The target is a YCII-related domain-containing protein from Nocardia alba.

Target sequence: MAHLVYFKKIRDELTEVEYLWGPSRDELDSSLVIDKTTFAALPGPPDSPAGQIILRARRGSDWPEVGVIAS

Starting nanobody, numbered sequentially along its chain: QVQLVESGGGLVQAGGSLKVSCAASGRISSFYPMAWFRQAPGKEREFVSGIYSSGVTKYADSVKGRFTISRDNTKNTVSLQMDSLKPEDTAVYYCAAGRRPGGNIRRRENYDYWGQGTQVTVSS

Every structure and change in binding described here is a computed prediction, not a measurement.

## Mutant 1: S54E+N104W

Once S54E+N104W is introduced, the nanobody becomes a weaker binder in the prediction. Originally, S54 in CDR2 rests against target I10, and N104 in CDR3 against target D29. The mutant cannot be placed reliably, so its contacts are unknown. A charge beside isoleucine or a bulky ring beside aspartate could be responsible. The starting design remains the reference, the best so far, on which the next mutant is built.

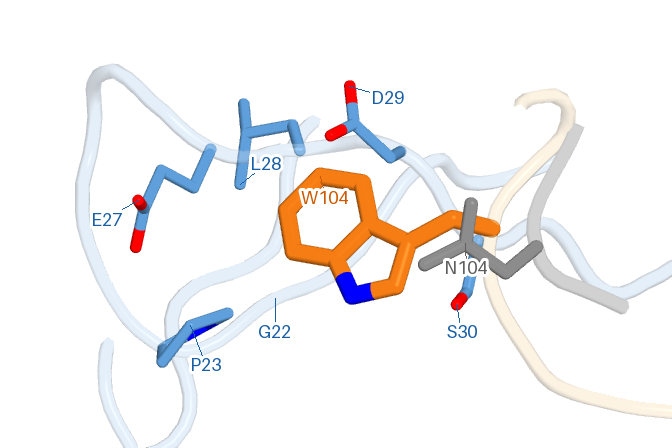
N104W overlaid on the earlier pose near target L28, D29 and S30, with the old side chain gray, the new one orange and target residues blue. Only one of the repeated predictions is pictured each time, with dashes for its possible hydrogen bonds; the text goes by what most predictions agree on, which may be fewer bonds.

## Mutant 2: I105Y

Benchmarked against the reference, I105Y ranks lower for predicted binding. I105 in CDR3 forms a backbone-to-backbone hydrogen bond with target D29, while the mutant yields no dependable pose. Tyrosine has the same backbone atoms, so its larger ring may be what fits poorly.

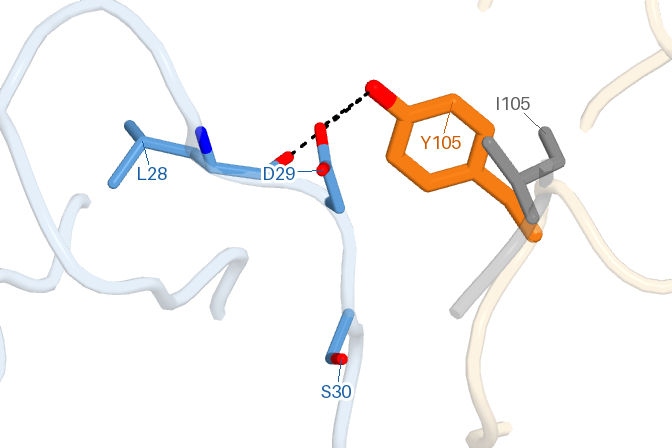
I105Y beside target L28, D29 and S30.

## Mutant 3: S54A

The binder is changed by S54A, and predicted binding improves. Alanine lies against target I10 just as serine does, although binder F31 loses contact with target R11. Removing a polar hydroxyl probably makes a better match for the hydrophobic isoleucine. S54A is carried forward.

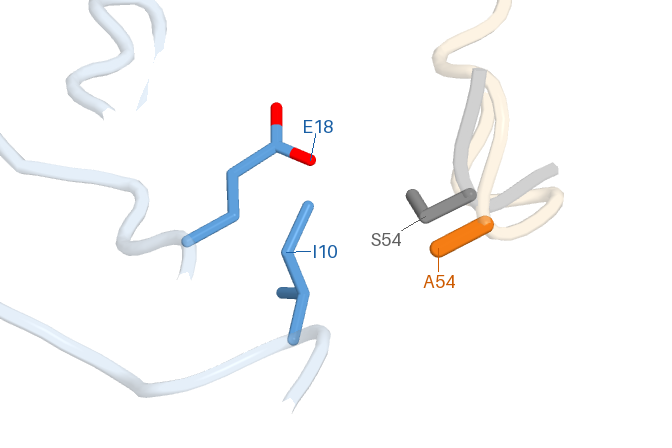
S54A with target I10 and E18.

## Mutant 4: I105P+R106K

With I105P+R106K in place, the nanobody is predicted to bind far more weakly. In the reference, both positions hold target D29: I105 through its backbone, R106 through packing and a salt bridge. No trustworthy pose emerges for the mutant. Proline lacks a backbone NH, and lysine lacks arginine's broad hydrogen-bonding head, so either swap could loosen that grip.

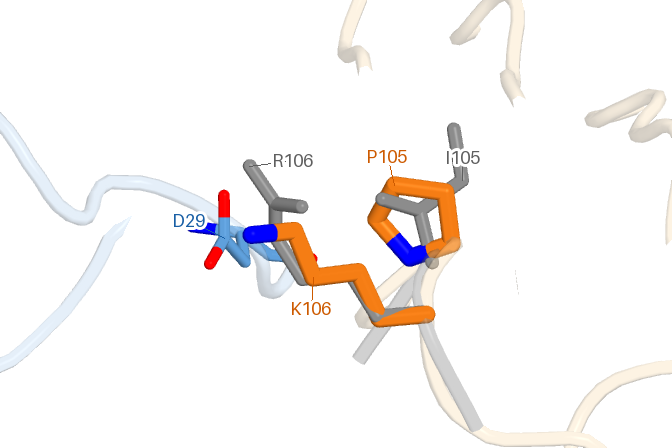
I105P+R106K overlaid on the earlier pose beside target D29.

## Mutant 5: G98P

Compared with the reference, G98P ranks about equally for predicted binding. Neither residue at this CDR3 position touches the target steadily. Binder F31 gains contacts with target R11 and E16, and binder P101 with target L42, without any evident benefit. The reference stays unchanged.

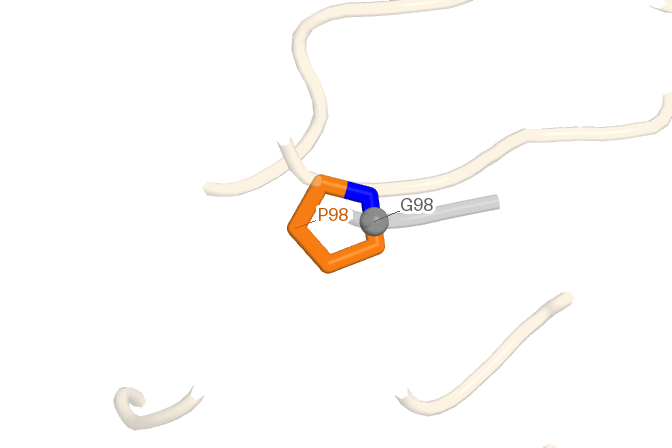
G98P, with no target residue close enough to draw.

## Mutant 6: P33R

The swap P33R is made in CDR1, and a large predicted gain in binding follows. Neither proline nor arginine has a lasting target contact. Elsewhere, binder P101 gains target L42, while binder Y52 and G102 lose their contacts with target S31. These shifts do not explain the gain, though an effect on loop shape is possible. P33R joins S54A in the reference.

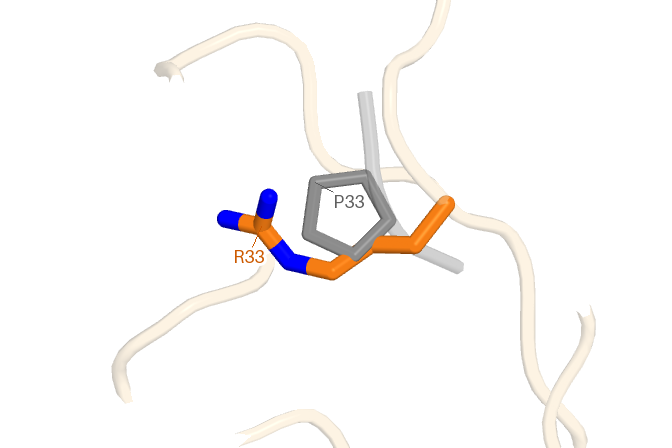
P33R, with no target residue within drawing range.

## Mutant 7: G103L

Once G103L is introduced, modelled binding becomes far weaker. G103 in CDR3 pairs its backbone with that of target S31. Leucine loses this hydrogen bond and only grazes target D29, S30 and S31. New contacts from binder V56 to target L20 and binder G102 to target S31 do not compensate. The pairing may leave no room for a side chain.

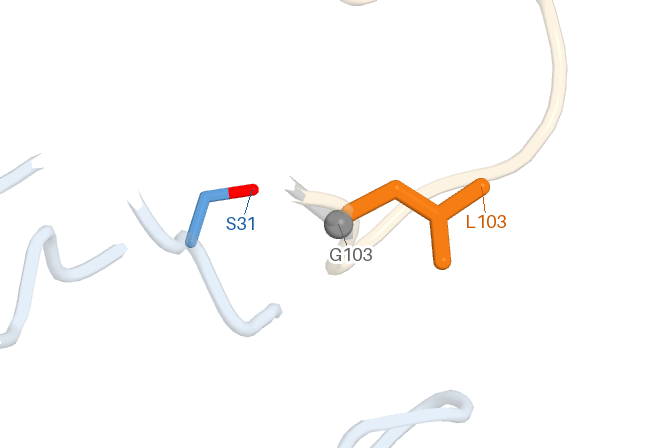
G103L beside target S31.

## Mutant 8: G103Q

Set against the reference, G103Q ranks far lower for predicted binding. Glutamine also gives up the backbone bond, merely brushing target D29, S30, S31 and P43. Binder G102 and N104 gain hydrogen bonds to target S31 and S30, respectively. Since a polar side chain fares poorly too, leucine's hydrophobicity is unlikely to be the main problem.

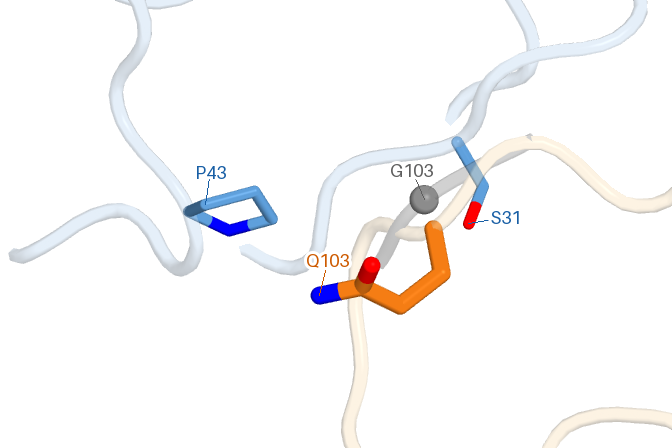
G103Q with target S31 and P43.

## Mutant 9: N104D

The binder takes on N104D, and predicted binding suffers. Aspartate still sits against target D29, and binder Y52 gains contact with target S31. The shape hardly changes, but a neutral amide becomes a negative charge beside another, making repulsion the likely cause.

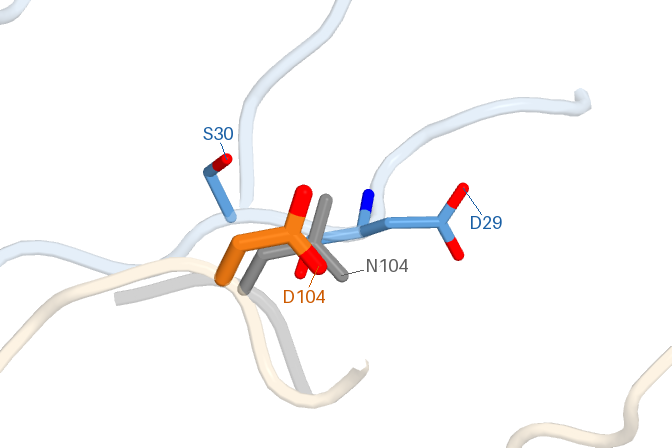
N104D near target D29 and S30.

## Mutant 10: I105L

With I105L, the nanobody is expected to be a weaker binder. The backbone bond to target D29 survives, and binder Y52 picks up target S31, so the contacts do not account for the decline. Isoleucine branches closer to the backbone than leucine or tyrosine, which may help shape the loop.

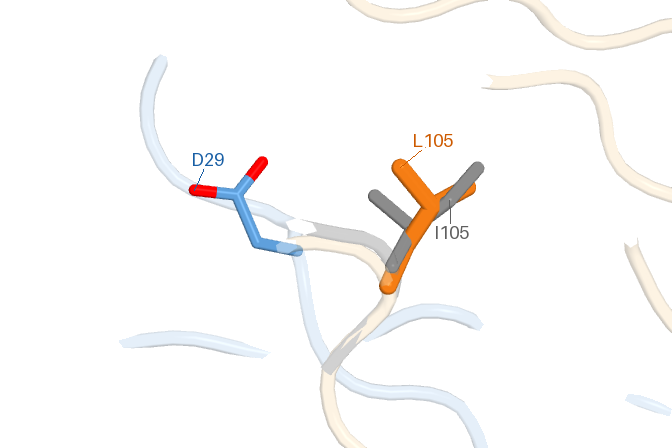
I105L beside target D29.

## Mutant 11: P101V

Benchmarked against the reference, P101V ranks lower for computed binding. Valine keeps this CDR3 proline's contacts with target V33 and L42 and adds target L32, while binder I105 settles against target D29. More contact is not necessarily better: proline's rigid ring may matter more on this hydrophobic patch.

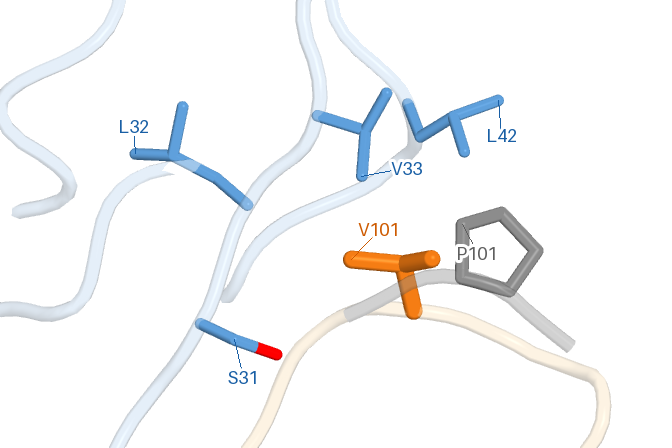
P101V among target S31, L32, V33 and L42.

## Mutant 12: Y32L+R106N

The binder is changed by Y32L+R106N, and predicted binding falls sharply. In the reference, Y32 in CDR1 leans on target V33, and R106 forms its salt bridge with target D29. The mutant's placement is too uncertain to assign contacts. Neutral asparagine cannot make a salt bridge, but losing the aromatic ring may also contribute.

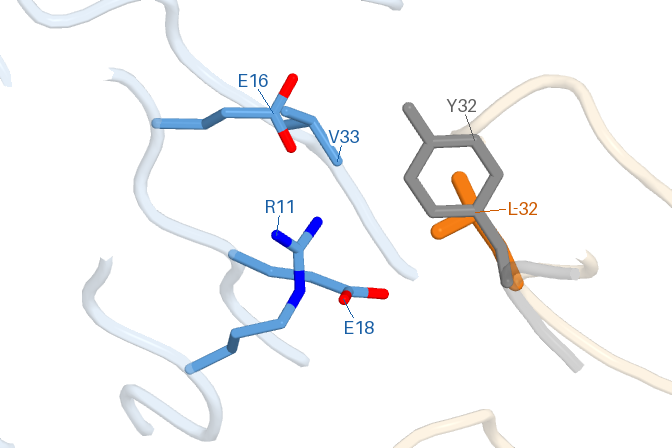
Y32L with target R11, E16, E18 and V33.

## Mutant 13: G103R

Once G103R is introduced, the nanobody becomes a far weaker binder in the prediction. Arginine skims target D29, S30 and S31 and loses glycine's backbone bond, although binder G102 gains a hydrogen bond to target S31. Hydrophobic, polar and charged replacements all behave alike, suggesting a need for glycine's small size or unusual backbone angles.

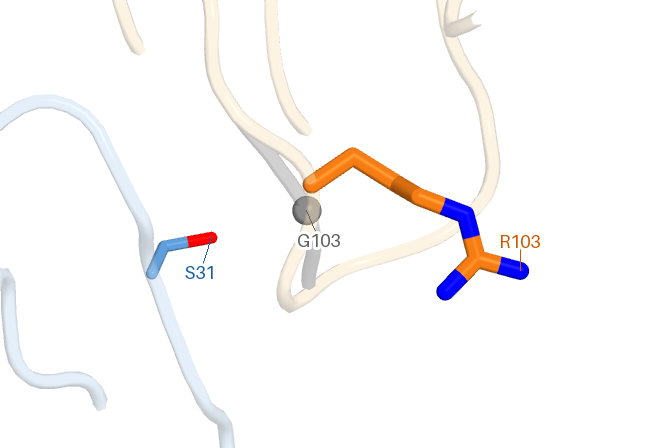
G103R beside target S31.

## Mutant 14: K58N+G98P

Compared with the reference, K58N+G98P ranks far higher for predicted binding. K58 in CDR2 has a salt bridge to target D29 and a hydrogen bond to the backbone of target L28; asparagine replaces these with a hydrogen bond to D29. Position 98 still makes no steady contact. Binder Y52 trades its hydrogen bond to the target D29 backbone for packing against target S31, and binder I105 now packs against D29.

Because G98P alone is neutral in an earlier reference, K58N is the likelier contributor, perhaps by letting the loops settle around target D29. It is not tested alone, however, and the swaps may cooperate. Both are carried forward.

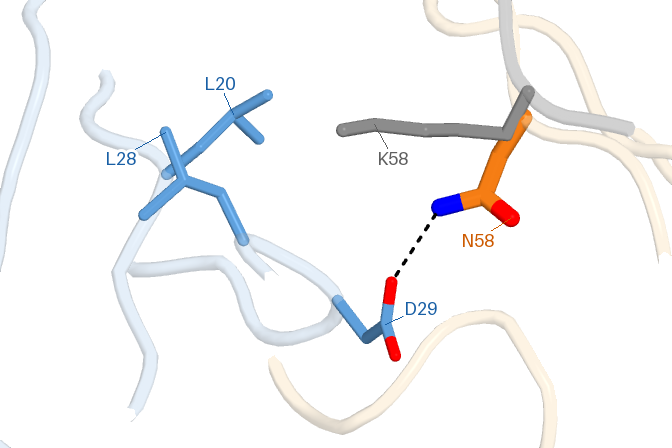
K58N with target L20, L28 and D29.

## Mutant 15: P101A+G102H

The binder receives P101A+G102H, and a predicted loss of binding follows. Alanine keeps target V33, loses target L42 and makes a backbone hydrogen bond to target S31, with which binder G103 also gains a bond. Where G102 only brushes the surface, histidine lies against target L32, L42, P43 and G44 and hydrogen-bonds to the target backbone at V33 and L42. Losing proline's rigidity or glycine's freedom may outweigh these additions.

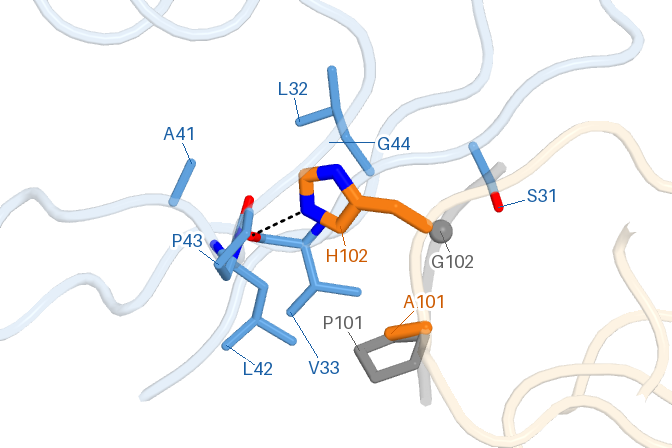
P101A+G102H near target S31, L32, V33, L42, P43 and G44.

## Mutant 16: Y32Q

With Y32Q introduced, predicted binding is neither clearly tighter nor weaker. Tyrosine hydrogen-bonds to target E16 and rests on target V33. Glutamine instead lies against target E18 and hydrogen-bonds to it and to target S31. The exchange appears roughly even, and the reference keeps Y32.

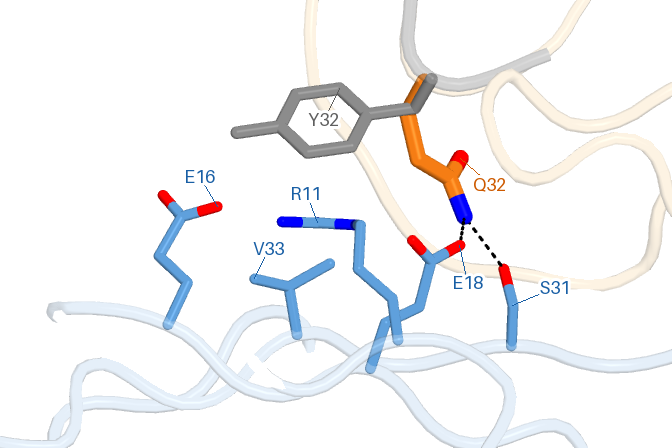
Y32Q with target E16, E18, S31 and V33.

## What the predictions favor

The best design carries P33R+S54A+K58N+G98P. It ranks far above the start for predicted binding, and its interface is modelled with confidence.

Final sequence: QVQLVESGGGLVQAGGSLKVSCAASGRISSFYRMAWFRQAPGKEREFVSGIYSAGVTNYADSVKGRFTISRDNTKNTVSLQMDSLKPEDTAVYYCAAPRRPGGNIRRRENYDYWGQGTQVTVSS

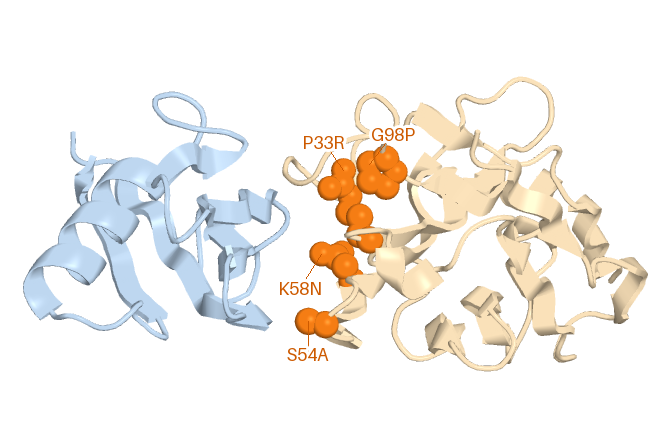
The final complex, with the target pale blue, the binder pale orange and side chains that differ from the start as orange spheres.

The predictions favor a binder that surrounds target D29 and pairs with the target backbone there and at S31. That means glycine at binder position 103, neutral asparagine at 104 and isoleucine at 105. Arginine at 106 supplies the salt bridge and asparagine at 58 a hydrogen bond, though neither position is tested alone.

On the hydrophobic patches, they favor a small nonpolar A54 alongside Y52 and V56 against target I10, and a rigid P101 against target V33 and L42. Binder position 32 accepts tyrosine or glutamine, and arginine is strongly favored over proline at binder position 33 despite making no steady contact.

They argue against a side chain at 103, a negative charge next to target D29, leucine or tyrosine at 105, and choosing a swap simply because it adds contacts.